# Swap by swap: a minibinder for phosphonopyruvate decarboxylase

The target was phosphonopyruvate decarboxylase from Alphaproteobacteria.

Target sequence: MIIDRDAALSALIPHVAERDIVVAVYQSCFDWLQLNPRDLNYVAVGAMGQASSHGLGLALANPDRRVIILDGDGSLLMNLGALVTIANAGVTNLYHFLAANRVYEVNGAHPLPGADRVDFVGFARSAGYAGSQSFGELDLFTEALPYILAAPGPQFVSMEVRPGQSYPRDYDYIHSAQARQTFRAALNRG

Starting binder sequence: GVDFSEVDVDELSDEEVEELGLIAENMQFGPQFKDEEEPIDLFSVKQKKNLLKPLVGNPEILKELSNDEELFEEFEEKVEEVLKKR

The two are predicted to dock like this:
């Protein structure tokens, strides 16, 4: 009942269109940058808890593009109120994926307290997301993806994951002006 | 305060959209890096218009997403200037 995070992200790749914007933070960001490098990856998210807020701004400014957020459970826990703001903003092009990392809590990693017990799906549903679902099996997740991404947003998807493979962590790049400039250039081409 | 419902984003000049949109963009995205010397400017005029329309219709979204009181005051002041010209 646990998916390797990189396997879940790999399953997502065929469904990410050329003009889609992907917001990726923390552990998912480093995996995603290796698995699906592309200029419309938005990774210049400074503080934890800001992925959903930045994703909302991108969705509001770009209503003709889908915005896919690859969020972390610790990050989202620090800004749960953003779920209410997103649900009430009137966006239909926002798709909010959460990497719910259960194995690190069990193995004594240093997560935020309670992150593994929070019902994020319940929070997103109660906040008013158009859809809210959880997946712990890769085949079911993969099968559902085209239907979720075709439905009007905001859609919330919790992926029950463990880290999978280890990927390089380029902290300098994700905090760089170059990452933001690359993204800006890609937005202006379309 | 300022009555944001009085703003018609479609009637703003490109210069007004650039100015208001830049403030709103920086409230939303803020400086993320210590070595940045200029404000964030990701969006075209069209994208700034798209951002501004829901925000002036429901400014609580902007206020709840940003804790930067100085930028919010700057946004209010600029809206007042635009409305006085009308």
């Amino acid at each position: 009942m646990i998916i390797d995070r990189d396997a879940a992200l790999s399953a997502l790749i065929p469904h990410v269109a050329e003009r889609d914007i992907v917001v990726a933070v923390y552990q998912s960001c480093f995996d995603w940058l290796q698995l699906n490098p592309r200029d419309l990856n938005y990774v210049a998210v400074g503080a934890m808890g800001q992925a959903s807020s930045h994703g909302l701004g991108l969705a509001l400014a770009n209503p003709d593009r889908r915005v896919i957020i690859l969020d972390g459970d610790g990050s989202l826990l620090m800004n749960l109120g953003a779920l209410v703001t997103i649900a009430n903003a009137g966006v239909t092009n926002l798709y909010h994926f959460l990497a719910a990392n259960r194995v690190y809590e069990v193995n004594g990693a240093h997560p935020l307290p309670g992150a593994d017990r929070v019902d994020f799906v319940g929070f997103a549903r109660s906040a008013g997301y158009a859809g809210s679902q959880s997946f712990g099996e890769l085949d079911l997740f993969t099968e559902a993806l085209p239907y979720i991404l075709a439905a009007p947003g905001p859609q919330f998807v919790s992926m029950e994951v463990r880290p999978g493979q280890s990927y390089p962590r380029d902290y300098d790049y994700i905090h760089s002006a170059q990452a933001r400039q690359t993204f800006r250039a890609a937005l202006n081409r379309g | 305060g300022v009555d944001f419902s009085e703003v018609d984003v479609d009637e703003l000049s490109d210069e007004e959209v650039e100015e208001l949109g830049l403030i709103a963009e920086n409230m939303q995205f803020g400086p993320q890096f210590k070595d940045e010397e200029e404000p964030i400017d990701l969006f075209s005029v069209k994208q700034k218009k798209n951002l501004l329309k829901p925000l002036v219709g429901n400014p609580e979204i902007l206020k709840e997403l940003s804790n930067d009181e100085e930028l919010f005051e700057e946004f209010e002041e600029k809206v007042e200037e635009v409305l006085k010209k009308r």

All structures, and the effect of every swap, were inferred by computational prediction rather than measured.

## N50A

The first candidate carried N50A, in the binder's second helix, and was predicted to bind about as well as the starting design, which remained the baseline. The asparagine had donated a hydrogen bond to the backbone of target A61 while resting against target A61 and P63. Alanine gave up the bond but still reached both residues with its methyl group, suggesting that a small nonpolar contact was enough here.

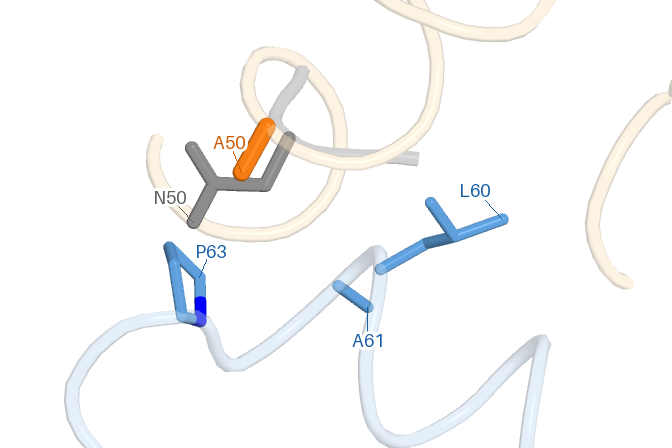
N50A beside target L60, A61 and P63, with the old side chain in gray, the new one in orange and the target's residues in blue. Throughout, dashed lines are the polar contacts of just the one model drawn; the discussion ignores those that don't recur across predictions.

## Q47D

Q47D, a turn earlier in the same helix, was computed to be unfavorable and was dropped. Glutamine had formed a hydrogen bond with target N62, whereas aspartate only grazed target A61 and N62. Elsewhere, binder Q28 lost its contact with target G57, while binder E64 settled against target T85 and binder N67 bonded to target Q50.

Aspartate is shorter than glutamine, negatively charged and normally unable to donate a side-chain hydrogen bond. Any of these differences could have made it a poorer partner for target N62.

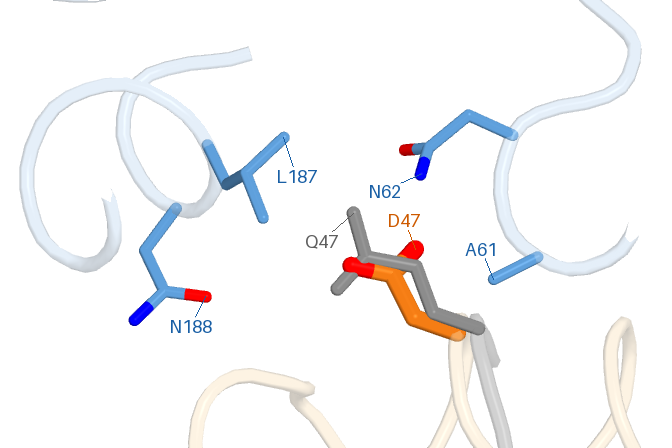
Q47D with target A61, N62, L187 and N188.

## F33V

In the loop after the binder's first helix, F33V was predicted to be tolerated, with no gain over the baseline. The phenylalanine ring had lain against target A44 and R180, and the much shorter valine found no lasting contact. An aromatic ring beside an arginine can be a useful pairing, but this one appeared to contribute little.

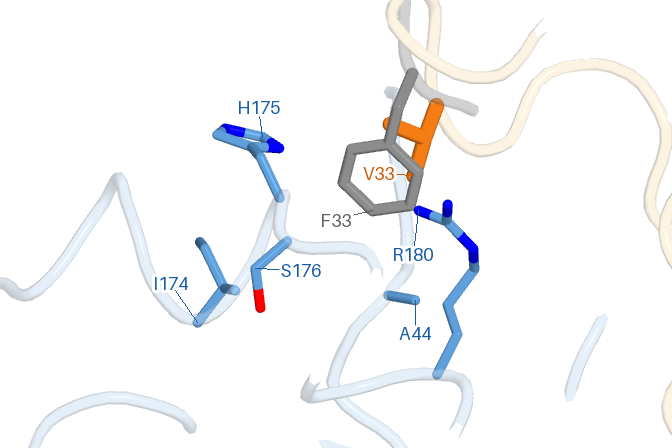
F33V with target A44, I174, H175, S176 and R180.

## F33I

The next candidate, F33I, came out level with the baseline in the prediction. Isoleucine, a carbon larger than valine, just brushed target R180 and did not reproduce the ring's contact with target A44. The extra nonpolar bulk brought no evident benefit, and the binder kept F33.

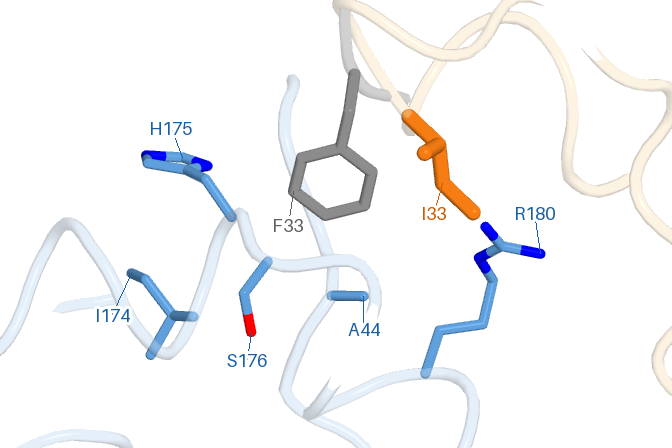
F33I near target A44, R180 and the stretch from I174 to S176.

## N58K

N58K, in the loop between the binder's second and third helices, was computed to be neutral. Asparagine had scarcely reached target N88, while the longer lysine donated a hydrogen bond to that residue's backbone. Binder Q32 also gained a bond to target H54. Polar groups must trade away bonds to water in order to pair up, which may be why these additions made no clear difference. The swap was not kept.

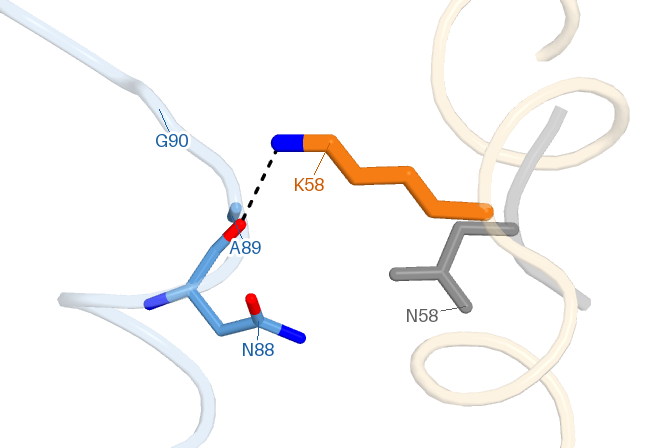
N58K alongside target N88, A89 and G90.

## Q28Y

With Q28Y in its first helix, the binder was predicted to bind much as before, so the baseline stood. Glutamine had hydrogen-bonded to the backbone of target S53 and sat against target G57. Tyrosine lost the bond but covered target L56 as well as G57, and binder L42 picked up a contact with target F183. The added nonpolar contact may have roughly paid for the missing polar one.

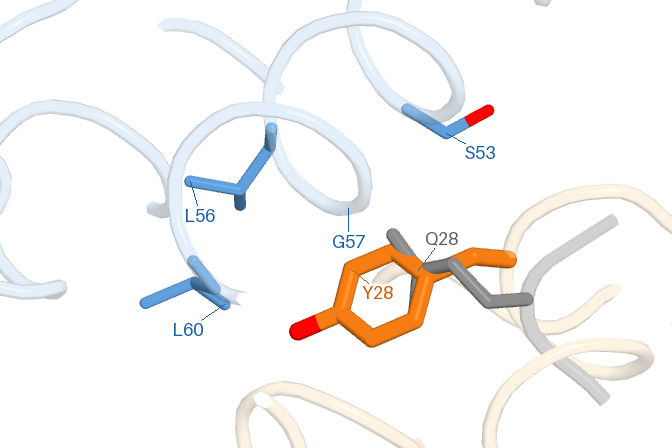
Q28Y with target S53, L56, G57 and L60.

## E36R

The charge reversal E36R, in the loop following the binder's first helix, was predicted to be tolerated, though it did not displace the baseline. Glutamate had made a salt bridge with target R180, and the swap put a positive charge near that same arginine. This would ordinarily look costly. One possible reading is that water and a mobile loop weakened both the original attraction and the new repulsion.

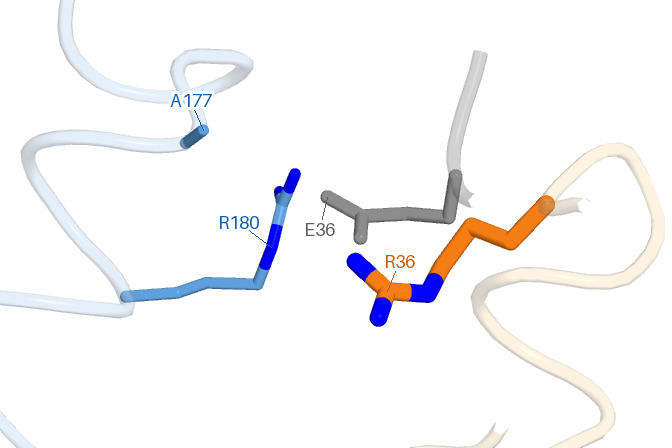
E36R near target A177 and R180.

## E64G

E64G, in the binder's third helix, came out neither ahead nor behind in the prediction and was set aside. The glutamate's hydrogen bond to target T85 disappeared, leaving glycine in only marginal contact. Meanwhile, binder Q32 gained bonds to target H54 and the backbone of target V43. Either the lost bond mattered little or these distant gains offset it.

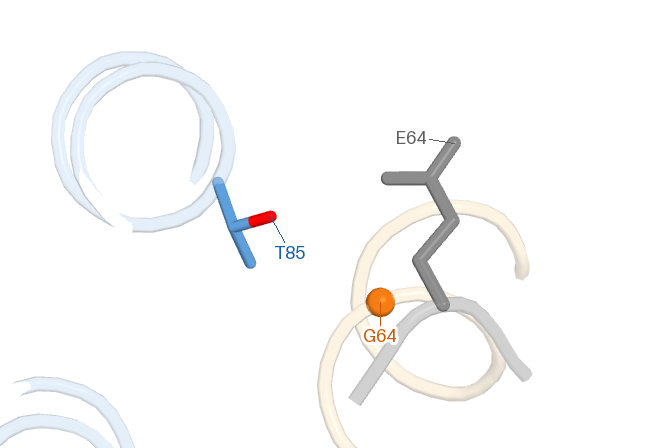
E64G next to target T85.

## F33A

Trimming the binder's loop phenylalanine to a methyl group with F33A was computed to be neutral, and the baseline was unchanged. Alanine kept no stable hold on the target where the ring had met A44 and R180. Together with the valine and isoleucine candidates, this suggested that the interface did not depend on a large side chain here.

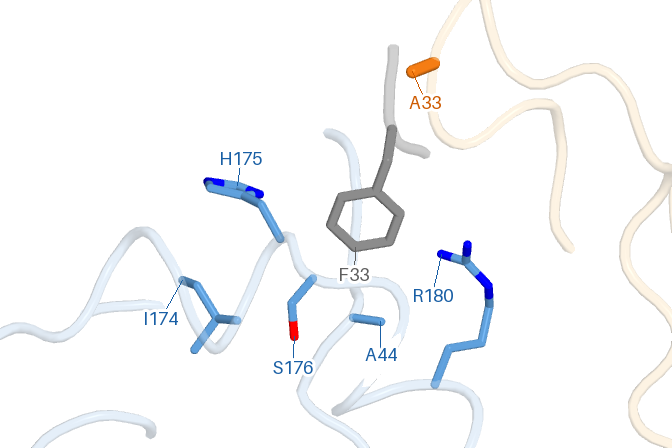
F33A with target A44, I174, H175, S176 and R180.

## F29A

F29A, in the binder's first helix, was predicted to be tolerated but offered no advantage. The ring had nestled among target Y42, H54, G57 and L58, whereas alanine only skimmed target Q50 and H54. Binder Q28 also came away from target G57.

Those losses alone do not explain the even result. Binder L42, however, gained contacts with target Y42 and F183, so another hydrophobic side chain may have partly stood in for the ring. The baseline retained F29.

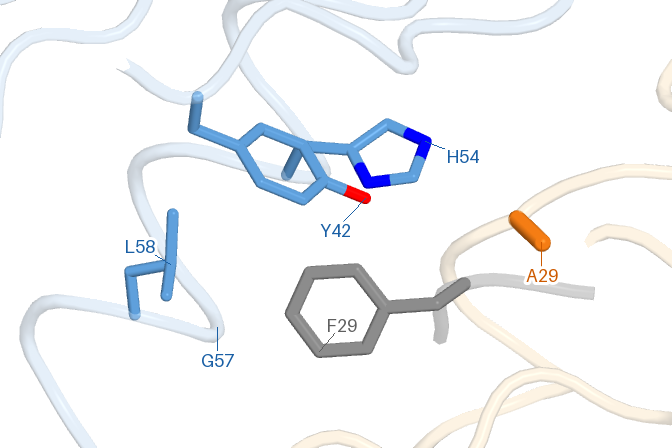
F29A among target Y42, H54, G57 and L58.

## E36H

A candidate with E36H was predicted to bind no better and no worse than the baseline, and was not carried forward. Histidine abandoned the salt bridge to target R180 and made no consistent contact in its place. As with arginine at this binder loop position, the result implied that the original charge pair was dispensable.

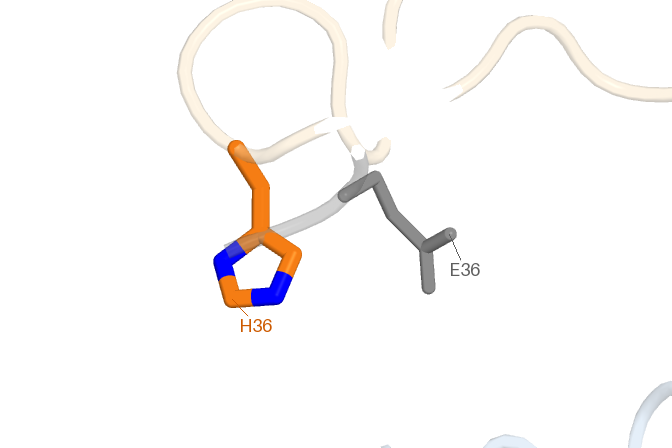
E36H, with the old binder laid onto the new pose and no target residue close enough to be drawn.

## F33G

F33G removed the side chain altogether and finished about even with the baseline in the prediction. The ring's contacts with target A44 and R180 vanished, and glycine formed nothing durable instead. Even the extra backbone freedom that glycine allows seemed acceptable in this part of the binder's loop, but there was no gain to keep.

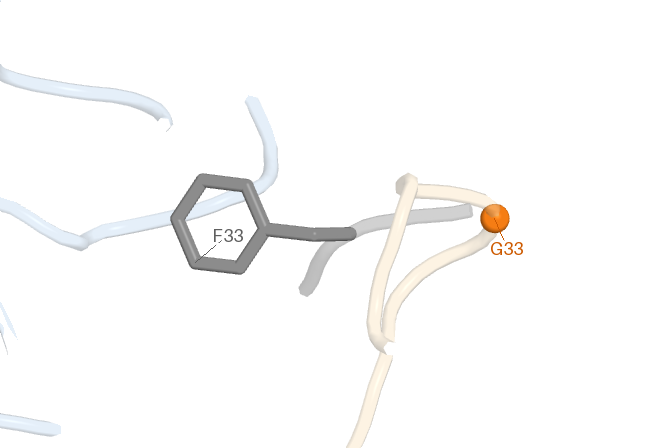
F33G, shown by overlaying the old binder on the new pose, with no target residue near enough to appear.

## D41E

Lengthening an acidic side chain in the binder's loop with D41E was computed to be neutral, leaving the baseline in place. Both residues hydrogen-bonded to target R184 through their own backbone, which probably explains why side-chain length mattered so little. Farther away, the backbone of binder Q28 gained a bond to target H54, and that glutamine lost its contact with target G57.

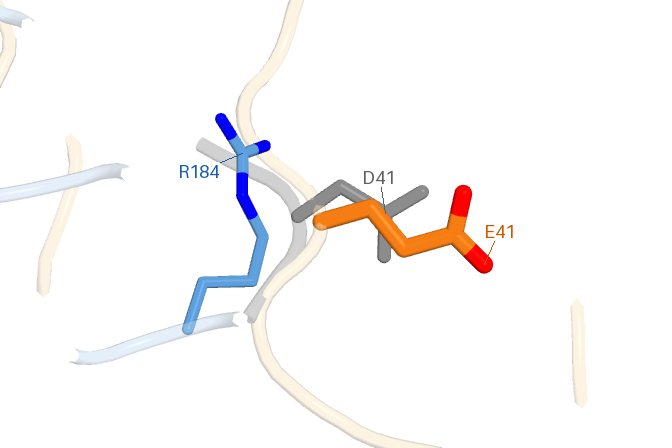
D41E beside target R184.

## P54G

P54G, in the binder's second helix, was predicted to improve binding, and this candidate became the baseline. Proline had leaned on target L60, which glycine hardly reached. Binder F33 gained a contact with target G46, while binder L65 lost its contact with target T85.

These contacts do not readily explain the gain. Proline restricts the backbone and lacks the amide hydrogen used in helical bonding, so replacing it may have let this segment settle more comfortably. With no other replacement tested, it was unclear whether glycine itself helped or simply the removal of proline.

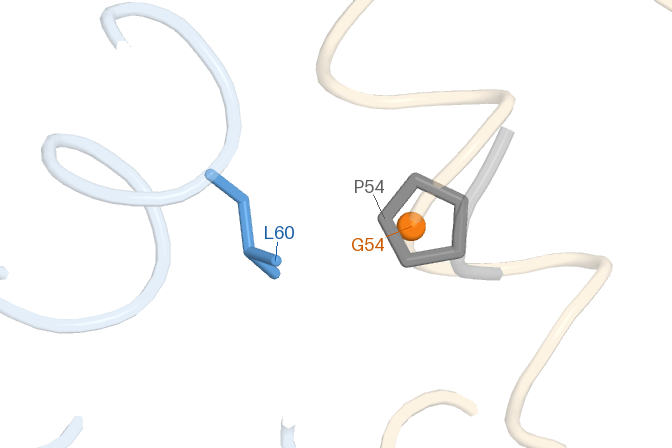
P54G next to target L60.

## Q28L

Added on top of P54G, Q28L came out ahead in the prediction and was carried into the baseline. Glutamine had bonded to the backbone of target S53 and touched target G57. Leucine instead used its own backbone to hydrogen-bond with target H54. In the third helix, binder L65 gained contacts with target S53 and T85, although binder F33 moved off target A44.

Leucine favors helices and has no polar side-chain group to satisfy, so it may have helped seat the first helix against this largely nonpolar stretch of the target. The new bond was probably not the whole reason, since it had also appeared with D41E without a benefit.

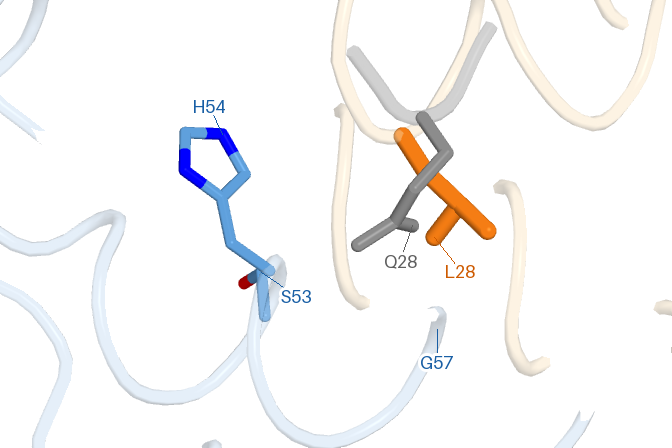
Q28L with target S53, H54 and G57.

## L42R

L42R, in the loop leading to the binder's second helix, was predicted to be severely damaging relative to the baseline carrying P54G and Q28L, and was discarded. In that baseline, the leucine lay against target R180. Its replacement brought a positive charge close to target R184, and binder I40 also lost its contact with target R180.

The carbon stem of a target arginine offers a surface that leucine can cover without any electrostatic penalty. The swap probably both removed that fit and added repulsion. Since a like charge had been tolerated at binder position 36, the cost seemed to depend on exactly where the charge sat and what it replaced.

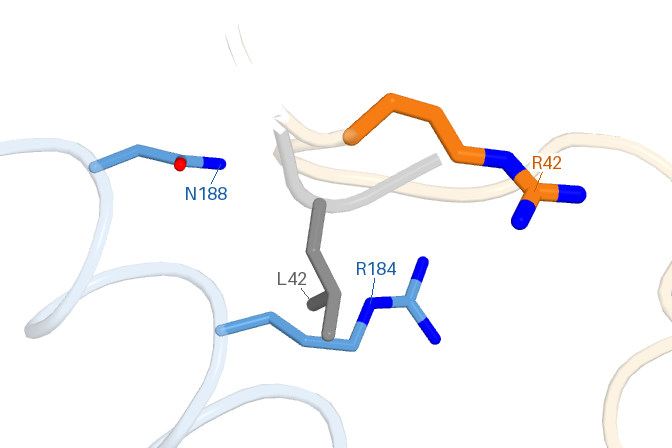
L42R near target R184 and N188, with the old binder laid onto the new pose.

## Q32H

Q32H, in the binder's first helix, was predicted to bind on a par with the baseline and was not adopted. Glutamine had hydrogen-bonded to the backbone of target V43 and had both bonded to and rested on target H54. Histidine preserved those interactions with H54 and made similar ones with target Q50 in place of the V43 bond.

Around it, binder F33 gained contacts with target Y42 and A44, while binder I40 and L65 let go of target R180 and T85, respectively. The changes looked like an even exchange between polar side chains that could each engage target H54.

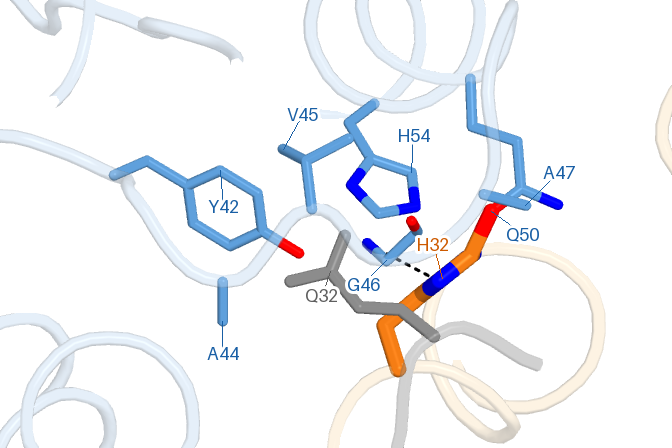
Q32H with target Y42, Q50, H54 and the loop from A44 to A47.

## L28S

Replacing the binder's new leucine through L28S was predicted to impair binding, so the leucine stayed. The backbone hydrogen bond to target H54 gave way to a faint contact, and binder I40 slipped off target R180. A side chain can influence a backbone bond by changing how a helix sits. Serine is small, polar and less inclined to form helices than leucine, and it may have supported that placement less well.

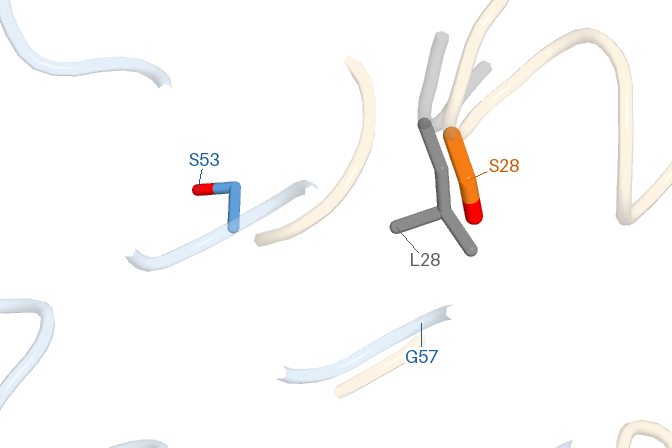
L28S beside target S53 and G57.

## The final design: P54G and Q28L

The best design overall carried P54G and Q28L. It was predicted to bind far better than the starting binder, and its interface was modelled with confidence.

Final binder sequence: GVDFSEVDVDELSDEEVEELGLIAENMLFGPQFKDEEEPIDLFSVKQKKNLLKGLVGNPEILKELSNDEELFEEFEEKVEEVLKKR

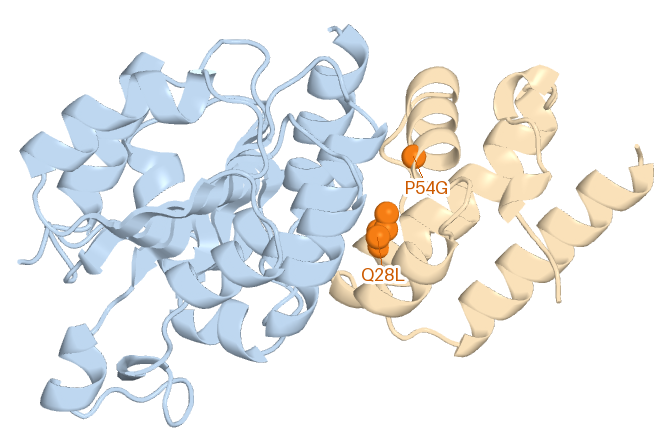
The whole final complex, with the target in pale blue, the binder in pale orange and the changes from the start, Q28L and P54G, as orange spheres.

## What this target wants from a binder

The predictions favored nonpolar coverage of the target helix running from S53 to A61. In the final model, binder F29 met target Y42, H54, G57 and L58, binder F43 met target L58, A61 and L187, and binder L51 met target L60 and A61. Binder I61 and L65 extended that surface toward target T85 and A89. Of these binder residues only F29 was tested, and it tolerated alanine, so their importance rested on the modelled contacts alone.

The clearest preferences were at binder positions 28, 42, 47 and 54. At 28, the predictions favored leucine, a helix-forming aliphatic residue, over glutamine and serine, while tyrosine merely matched glutamine in the starting design. At 42, they strongly favored leucine over arginine beside target R180 and R184. At 47, they favored a neutral glutamine long enough to bond with target N62, and at 54 they favored glycine over proline.

Other binder positions were more forgiving. Position 32 accepted either glutamine or histidine against target H54, position 41 accepted either acidic residue, and no swap tried at 33, 36, 50, 58 or 64 made a clear difference. Adding a hydrogen bond or preserving a salt bridge was therefore a poor guide on its own. For predicted binding, the choices to avoid were aspartate at 47, serine at 28, a return to proline at 54 and, above all, a positively charged arginine at 42.